The binder covers a patch of target surface made of two helical segments, the strands beside them and several loops, including the amino terminus. The target is a putative PIN-family toxin component of a toxin-antitoxin system from an uncultured Treponema species, and the binder is an antibody Fv.

Target sequence: MKIFCVVDTNVIVSALLKRTSIPGKVVQHILAGIVIPVFSKEILSEYKEVLSRKKFSFSSKVIEDVIKMIIKNGIELSGIQTEEKPSDPKDMIFYEVTMDSRQTQDTFLVTGNIKDFPIKPFIVTPKKMMEIIEENKKGKRE

Starting heavy and light chains: VH: EVQLLESGGGLVQPGGSLRLSCAASGFTFSSKLMSWVRQAPGKGLEWVSAISGRRGTTYYADSVKGRFTISRDNSKNTLYLQMNSLRAEDTAVYYCAKLSYYDDYWGQGTLVTVSS VL: DIQMTQSPSSLSASVGDRVTITCRASQSVNQFLNWYQQKPGKAPKLLIYAADTLQSGVPSRFSGSGSGTDFTLTISSLQPEDFATYYCQQFRYRAGATFGQGTKVEIK

Predicted structure:
Amino acid sequence: MKIFCVVDTNVIVSALLKRTSIPGKVVQHILAGIVIPVFSKEILSEYKEVLSRKKFSFSSKVIEDVIKMIIKNGIELSGIQTEEKPSDPKDMIFYEVTMDSRQTQDTFLVTGNIKDFPIKPFIVTPKKMMEIIEENKKGKRE
Amino acid sequence: EVQLLESGGGLVQPGGSLRLSCAASGFTFSSKLMSWVRQAPGKGLEWVSAISGRRGTTYYADSVKGRFTISRDNSKNTLYLQMNSLRAEDTAVYYCAKLSYYDDYWGQGTLVTVSS
Amino acid sequence: DIQMTQSPSSLSASVGDRVTITCRASQSVNQFLNWYQQKPGKAPKLLIYAADTLQSGVPSRFSGSGSGTDFTLTISSLQPEDFATYYCQQFRYRAGATFGQGTKVEIK
């Protein structure tokens, strides 16, 4: 069964800083087409802006290649309004796109800052996301 | 158990109007994308329209844009299709459907006949 | 709207034959392609999703393959209950769960 996820920008930052990290493993499954990324135009714009910050020193080619593979392997949605809101307004689009995607398939929101979002079983850390991915490979369901 | 029940089909003259309804049960209707799919007699399936949950974003096939309006009433768990300026080629069985990436649920369909 | 073209429009085959149906999308739908089976007088039924993954309860003689624009449904050994019309449907774009025109499979 394919796994769908919306990925918080900081997870991608952490992945590019250290590809062998748990965020790195999550992102590798996305780039390999094993996990299907879900995003919006606003989310992609944030990825491009944040990854390009000088403090990270990522090459423009690496940034472009990662974004291109996310687009190629994934689904673009615009998000839906929700009554529940994240504590930080900048997180609204990630939650809204997750809820939009969940209209047609189970979808996880992957973030290192789960406390910034409503408490939901589908809002998970990169560690929990890797546990779910590994269980799915073995045919287990949760 | 997901259940979808269409109603409102019938005979109508060209240029006329008809409103289809679909009563939904067995799932959280207000949060799910709902679709209309039609099938002309002896012909293939044709996607007609879809509406997102909550926000109510609507999608239409080119063949019905400007003539059909999809809507929902989440308090009544009901999906609607308002069909205006009907043409003979709109004659079909209309299915209410809840289609997801890996699951499908269909009503039994309601027949719309557009004939003079 | 994205166009989905199936081939052939119909075919006849004997029980035990291998049957191949193709579907072509007018633009890439990646792996987001479903196959449906419809028997006369019945609503369609999801057979394969994500191009190659069998829905629960679907016999292993059914298989799907392809990615991007070109997709194939295969029935490895046709059975009498496989008499039906088969449809592909793209699921990458929300504005059109667009279907192919169908392929009618007749059993000799």
């Amino acid at each position: 069964m394919k796994i769908f996820c919306v990925v918080d920008t900081n997870v991608i930052v952490s992945a590019l800083l250290k590809r062998t990290s748990i965020p790195g493993k999550v992102v590798q499954h996305i780039l390999a087409g094993i996990v299907i990324p879900v995003f919006s135009k606003e989310i992609l714009s944030e990825y491009k802006e944040v990854l390009s910050r000088k403090k990270f020193s990522f090459s423009s080619k690496v940034i472009e290649d990662v974004i291109k593979m996310i687009i190629k392997n994934g689904i673009e949605l615009s998000g839906i309004q929700t009554e529940e809101k994240p504590s930080d307004p900048k997180d609204m689009i990630f939650y809204e796109v997750t809820m939009d995607s969940r209209q047609t398939q189970d979808t996880f929101l992957v973030t290192g800052n789960i406390k910034d979002f409503p408490i939901k079983p589908f809002i998970v850390t990169p560690k929990k996301m890797m546990e779910i991915i590994e269980e799915n490979k073995k045919g287990k369901r949760e | 158990e997901v259940q979808l029940l269409e109603s409102g089909g019938g005979l109508v003259q060209p240029g006329g109007s008809l409103r289809l309804s679909c009563a939904a049960s067995g799932f959280t209707f207000s949060s799910k994308l709902m679709s209309w799919v039609r099938q002309a007699p002896g012909k293939g399936l044709e996607w007609v329209s879809a509406i997102s949950g909550r926000r109510g974003t609507t999608y239409y096939a080119d063949s019905v844009k400007g003539r059909f309006t999809i809507s929902r009433d989440n308090s009544k768990n009901t999906l609607y299709l308002q069909m205006n300026s009907l043409r003979a080629e709109d004659t079909a069985v209309y299915y209410c459907a809840k289609l997801s990436y890996y699951d499908d649920y269909w009503g039994q369909g309601t027949l719309v006949t557009v004939s003079s | 709207d994205i166009q989905m073209t199936q081939s052939p429009s119909s075919l006849s085959a004997s029980v035990g034959d291998r049957v191949t149906i193709t579907c072509r999308a007018s633009q890439s739908v990646n792996q987001f392609l479903n196959w449906y089976q419809q028997k006369p007088g019945k609503a369609p039924k999801l057979l394969i999703y994500a191009a190659d993954t069998l829905q629960s309860g679907v016999p292993s003689r059914f298989s799907g393959s392809g990615s991007g624009t070109d997709f194939t449904l295969t029935i490895s050994s046709l059975q009498p209950e496989d008499f039906a019309t088969y449809y592909c449907q793209q699921f990458r774009y929300r504005a059109g769960a667009t279907f192919g025109q169908g392929t009618k499979v007749e059993i000799k």

Residues are numbered sequentially along each chain, without an antibody numbering scheme. All structures and outcomes here are computed predictions about the interface, not measurements. Each mutant is compared with the parent, the best design up to that point.

The first mutant combines heavy S31G and S52Y. Both serines graze the target's Gln103, and Ser52 also brushes Ile80. Following these mutations, the predicted complex is far less stable. No reliable pose emerges, so crowding by the tyrosine and loosening by the glycine are only possibilities.

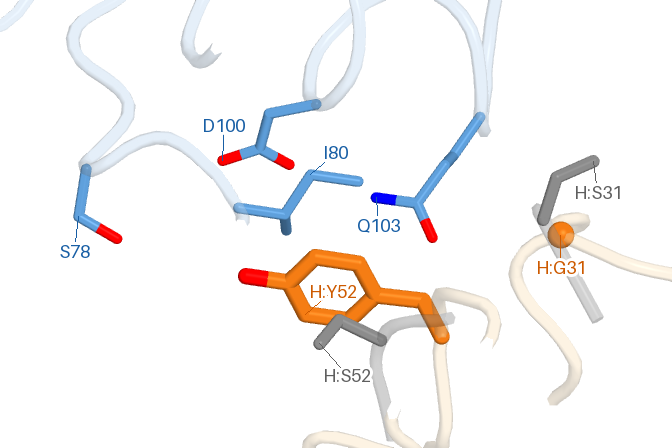
Heavy S52Y and S31G near target Ile80 and Gln103, with old side chains gray, new ones orange and target residues blue. Here and below, any dashes link polar atoms that lie close in one sampled model; the text counts only contacts that most of the models share.

Heavy R54Y replaces an arginine that only skims target Gln81, and heavy Y102Q a tyrosine lying against Met1. This mutant shows improved predicted binding and becomes the parent. Tyr54 rests on the target's Ile80 and Thr82, while Gln102 hydrogen-bonds to the backbone of Lys2. A ring suits the nonpolar parts of that loop and an amide suits exposed backbone, so either could be responsible.

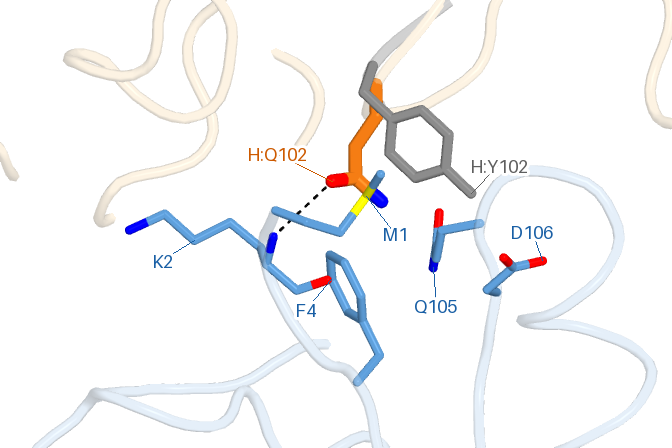
Heavy Y102Q with target Met1, Lys2 and Phe4.

Heavy Y54L and Y101W alter two tyrosines. Tyr54 covers target Ile80 and Thr82, while Tyr101 touches Lys2, Phe4 and Gln105 and forms a main-chain hydrogen bond with Thr104. According to the prediction, the mutant is worse at holding the target. Leu54 keeps only Ile80 and Trp101 only Phe4, suggesting that one or both shapes fit less well.

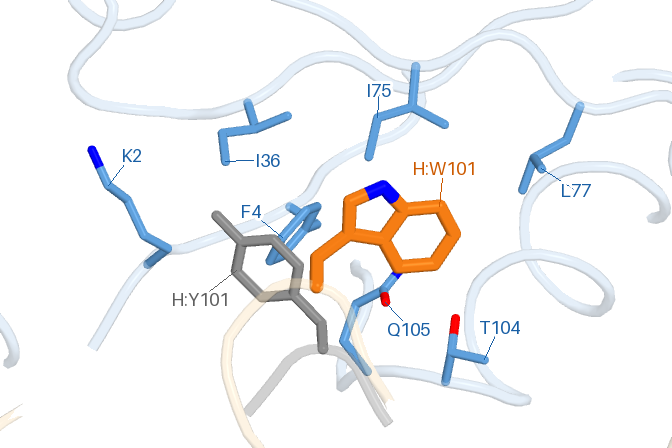
Heavy Y101W with target Lys2, Phe4, Thr104 and Gln105.

Heavy S52T enlarges the serine near target Ile80 and Gln103, and Y54E puts an acid in place of the ring on Ile80 and Thr82. Predicted affinity stays about the same, and the parent is kept. Thr52 meets Gln103, while Glu54 touches Ile80 and Met99 and hydrogen-bonds to the backbone of Glu83. These contacts may compensate for the missing ring.

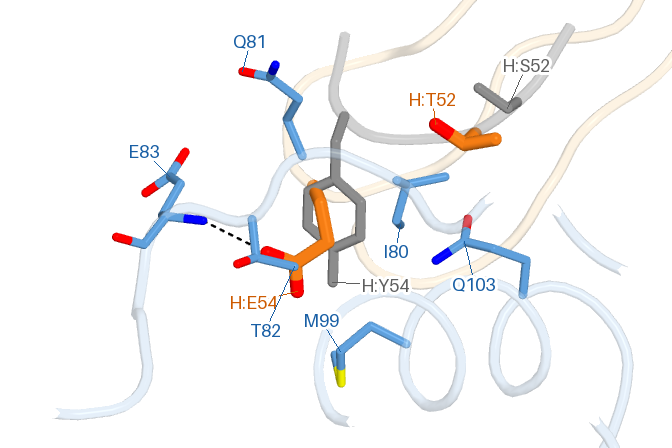
Heavy Y54E and S52T with target Ile80, Glu83, Met99 and Gln103.

Heavy S52I changes the same lightly engaged serine, and Y101F removes the hydroxyl from the ring on target Lys2, Phe4 and Gln105. The pair leaves the modelled complex essentially unchanged and is not adopted. Ile52 lies against Gln103, and Phe101 retains Lys2 and Phe4, though not Gln105 or the bond to Thr104. The hydroxyl appears dispensable in this setting.

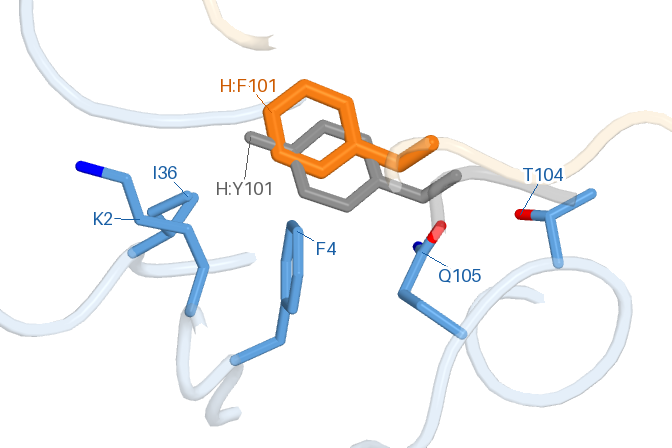
Heavy Y101F with target Lys2, Phe4 and Gln105.

Heavy L33F replaces a leucine in marginal contact with target Gln103 and Thr104, and light N30S shortens an asparagine bonded to the backbone of Lys72. Following these mutations, the predicted complex is far more stable, and both are carried forward. Phe33 presses against Gln103 and Thr104 and makes a main-chain hydrogen bond with Gln103. Ser30 preserves the Lys72 bond, while light Phe32 gains contact with Asn73 and light Arg92 bonds to the backbone of Ile71. The larger ring plausibly fills space against the helix, although its contribution is not isolated.

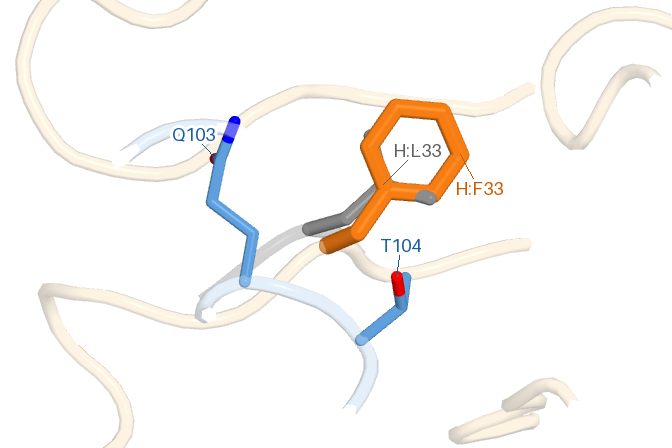
Heavy L33F with target Gln103 and Thr104.

In this parent, heavy Tyr54 touches target Ile80 and Gln103, and heavy Tyr101 touches Phe4 and Gln105. The mutant carrying Y54W and Y101H shows roughly unchanged predicted binding, so the parent stays. Trp54 additionally reaches Thr82 and Met99, and His101 reaches Ile75, but heavy Gln102 loses its packing on Lys2 and light Arg94 its bond to Thr104. The gains and losses may cancel.

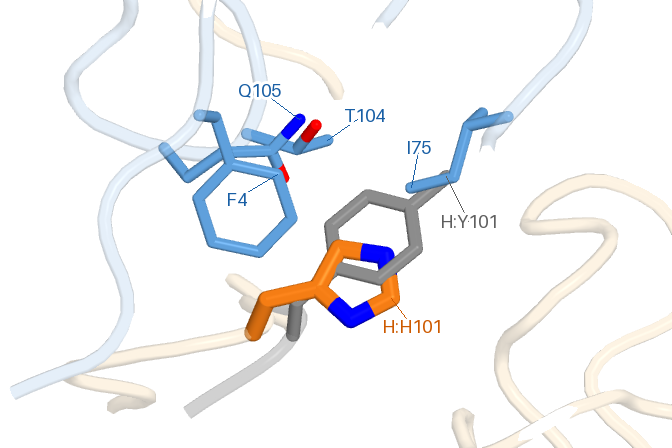
Heavy Y101H with target Phe4, Ile75 and Gln105.

Heavy F33S removes the ring on target Gln103 and Thr104, and heavy R55L replaces an arginine hydrogen-bonded to Gln81. The prediction makes this mutant much worse at holding the target. Ser33 keeps the main-chain bond but not the packing, and Leu55 touches Gln81 with a side chain that cannot hydrogen-bond. Light Arg94 also loses its hydrogen bonds to Asp100 and Thr104, so the disturbance seems to spread across both chains.

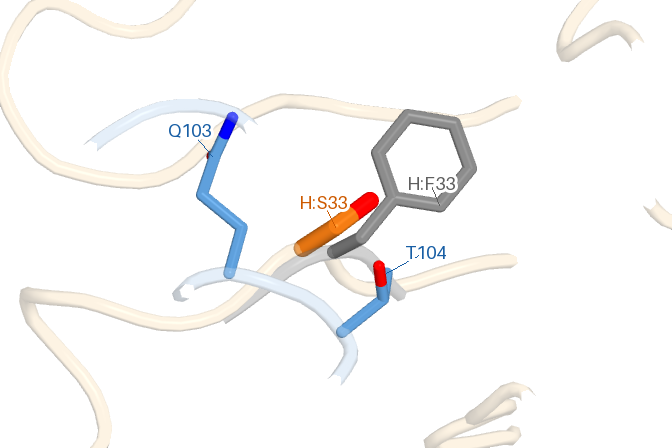
Heavy F33S with target Gln103 and Thr104.

Heavy R55L is next paired with light Q31W. The original residues hydrogen-bond to target Gln81 and Lys2, respectively. Predicted affinity weakens greatly. Leu55 hardly reaches Gln81, and Trp31 lies on Ile36 instead of bonding to Lys2. The new hydrophobic contact apparently cannot make up for the lost polar ones.

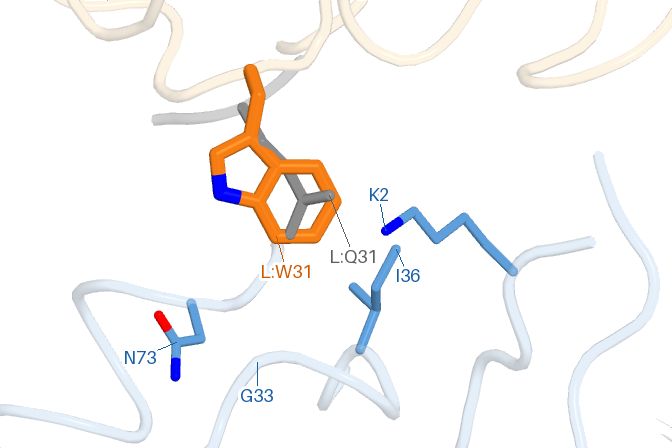
Light Q31W with target Lys2 and Ile36.

Heavy F33T and R55N again change the ring on target Gln103 and Thr104 and the arginine bonded to Gln81. Together they strongly destabilize the modelled complex. Thr33 keeps only the main-chain bond, Asn55 touches Ile80 instead of Gln81, and heavy Ser100 and light Arg94 lose their bonds to Thr104. Both replacements may be too short to do the original jobs.

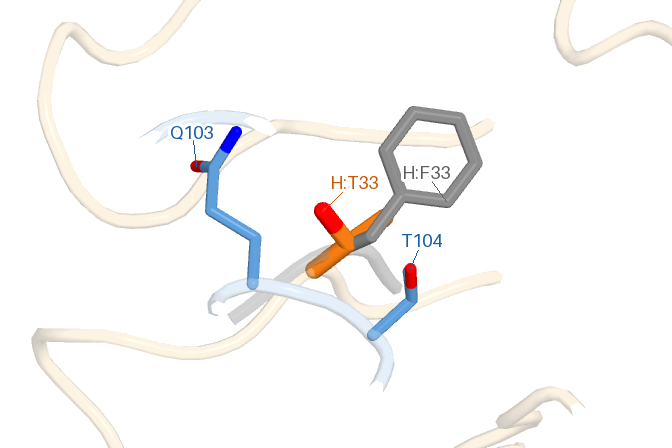
Heavy F33T with target Gln103 and Thr104.

Heavy Y101D and light F32D exchange rings for acids. Tyr101 lies on target Phe4 and Gln105, and Phe32 on Ile36, Asn73, Gly74 and Ile75. Following these mutations, the predicted complex is far less stable. The mutant has no dependable pose from which to read contacts, but burying charges against this largely nonpolar surface is likely to be costly.

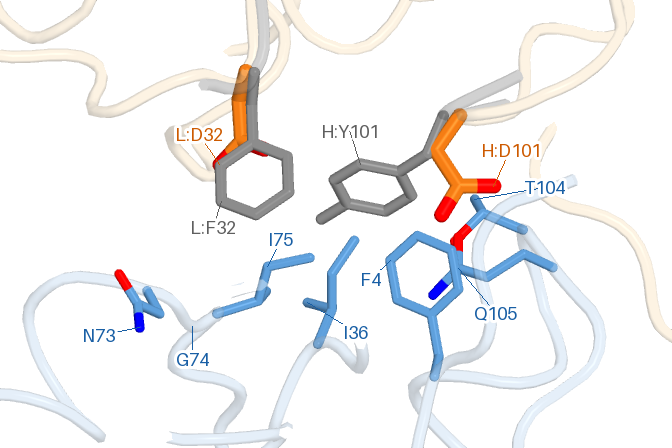
Heavy Y101D and light F32D, laid onto the parent's pose, with target Phe4, Ile36, Ile75 and Gln105.

Heavy S100G removes a side chain that touches target Thr104 and bonds to its backbone. Light R94P accompanies it, replacing an arginine that forms a salt bridge with target Asp100 and hydrogen-bonds to that residue's backbone and to Thr104. The mutant shows reduced predicted binding. Gly100 scarcely meets Thr104 and Pro94 makes no lasting contact, so the likely cause is a weaker polar grip on the helix.

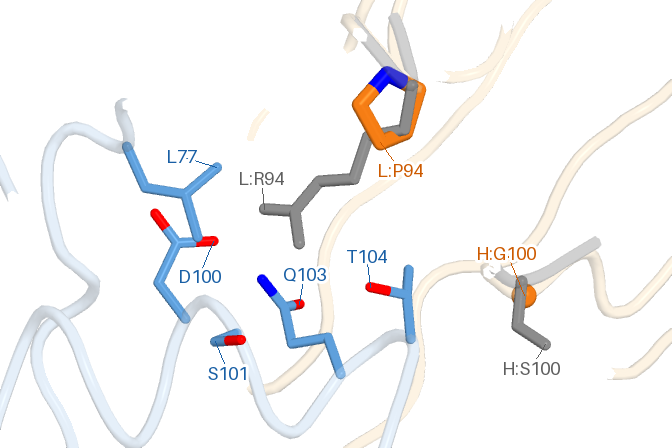
Light R94P and heavy S100G with target Asp100 and Thr104.

Heavy S100D changes the same serine on target Thr104, while light S30N restores the starting residue in place of a serine bonded to the backbone of Lys72. According to the prediction, this mutant is better at holding the target, and it becomes the parent. Heavy Asp100 still touches Thr104 and Asn30 only brushes the region around Lys72, both without the earlier hydrogen bonds. These contacts do not explain the gain. It may come from neighbors, since heavy Tyr101 regains its main-chain bond with Thr104 and light Gln31 bonds to the backbone of Asn73.

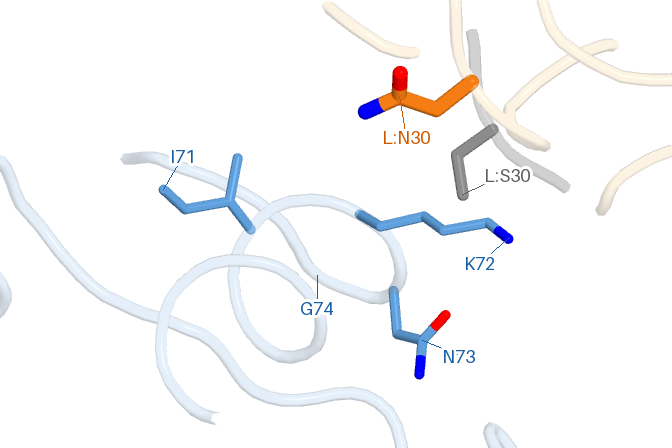
Light S30N with target Ile71, Lys72 and Gly74.

Heavy K32T shortens a lysine lying along target Gln103, and light F32N replaces the ring on Ile36, Gly74 and Ile75. Predicted affinity weakens. Thr32 just grazes Gln103, Asn32 just grazes Gly74, and light Gln31 loses its bond to Asn73. The smaller side chains probably leave too much surface uncovered.

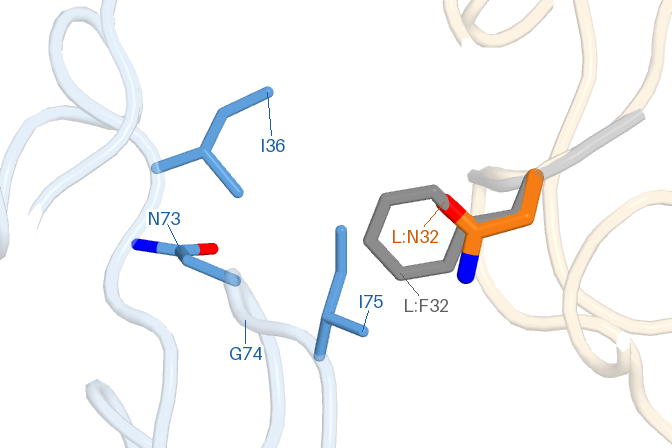
Light F32N with target Ile36, Gly74 and Ile75.

Light F32Y adds a hydroxyl to that ring on Ile36, Gly74 and Ile75, and light R94G removes the side chain bonded to target Asp100 and Thr104. The pair strongly destabilizes the modelled complex. Tyr32 keeps Ile75 and bonds to the backbone of Gly74 but leaves Ile36, while Gly94 makes no stable contact. Losing the salt bridge is a plausible cause, though the tyrosine may contribute.

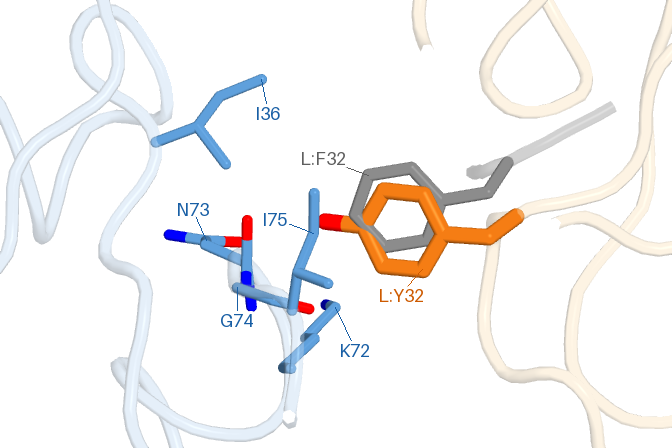
Light F32Y with target Ile36, Gly74 and Ile75.

Light A50Y enlarges an alanine at the edge of target Lys2, and light R94N again replaces the arginine on Asp100 and Thr104. Following these mutations, the predicted complex is much less stable. Tyr50 gains packing on Lys2 and Ile36 and a bond to the backbone of Asn73, yet Asn94 has no persistent partner. A short neutral amide seems unable to stand in for the long, charged arginine.

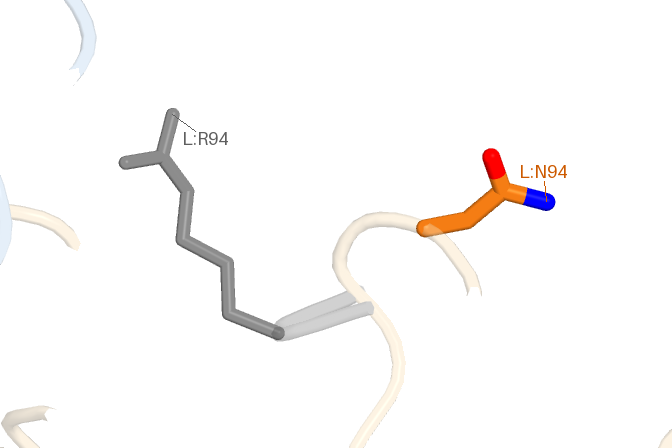
Light R94N, with the parent laid onto the mutant's pose and no target residues drawn.

Heavy F33V replaces the ring on target Thr104, and heavy Y101F trims the tyrosine that touches Phe4, Ile75 and Gln105 and shares a main-chain bond with Thr104. This mutant shows greatly reduced predicted binding. Val33 still touches Gln103 and Thr104, and Phe101 keeps most of its partners, exchanging Ile75 for Lys2, so the contacts say little about the size of the loss. Because Y101F was tolerated in an earlier mutant, suspicion falls on the smaller side chain at position 33.

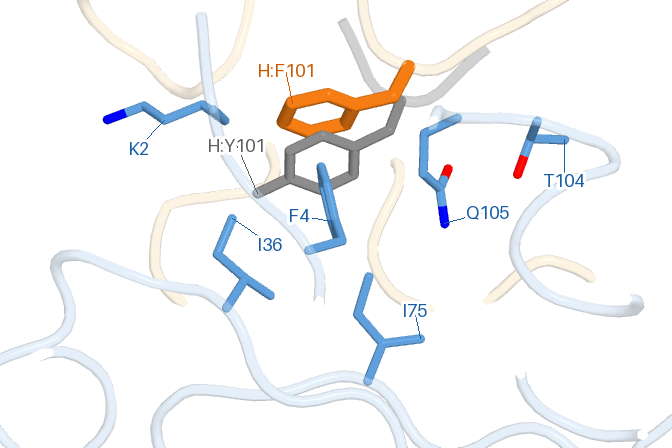
Heavy Y101F with target Lys2, Phe4, Ile75 and Gln105.

The best design overall carries heavy L33F, R54Y, S100D and Y102Q, with the light chain back at its starting sequence. Its interface is confidently modelled, and it is predicted to bind far better than the starting design.

Final heavy and light chains: VH: EVQLLESGGGLVQPGGSLRLSCAASGFTFSSKFMSWVRQAPGKGLEWVSAISGYRGTTYYADSVKGRFTISRDNSKNTLYLQMNSLRAEDTAVYYCAKLDYQDDYWGQGTLVTVSS VL: DIQMTQSPSSLSASVGDRVTITCRASQSVNQFLNWYQQKPGKAPKLLIYAADTLQSGVPSRFSGSGSGTDFTLTISSLQPEDFATYYCQQFRYRAGATFGQGTKVEIK

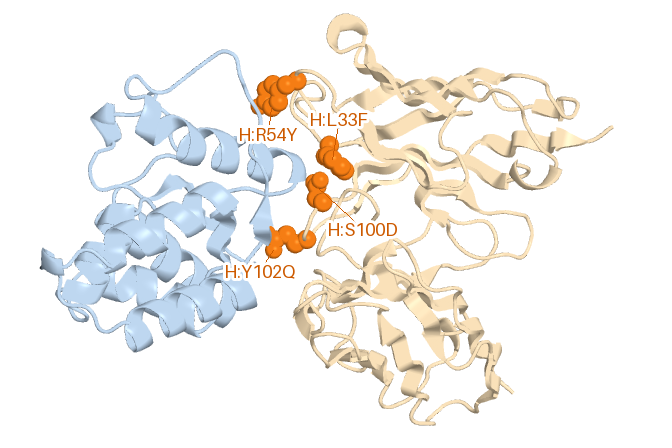
The whole final complex, with the target pale blue, the binder pale orange and side chains that differ from the start as orange spheres.

Since the mutations come in pairs, preferences at single positions remain inferences. On the helix spanning target Asp100 to Thr104, the predictions favor phenylalanine at heavy 33 and arginine at light 94, the latter supplying a salt bridge and hydrogen bonds. On the nonpolar patch of Phe4, Ile36 and Ile75, they favor phenylalanine at light 32 and a modest ring at heavy 101, where tyrosine serves and phenylalanine or histidine can be tolerated. Around this core, the favored design has heavy Lys32 along Gln103, heavy Asp100 on Thr104 and heavy Tyr54 on Ile80, although position 54 also accepts tryptophan or glutamate. It retains heavy Arg55 near Gln81 and uses heavy Gln102 and light Gln31 to bond to exposed backbone. The predictions argue against shrinking heavy 33, replacing either arginine with a shorter neutral residue, putting acids on the nonpolar patch and, less certainly, placing a bulky ring at heavy 52.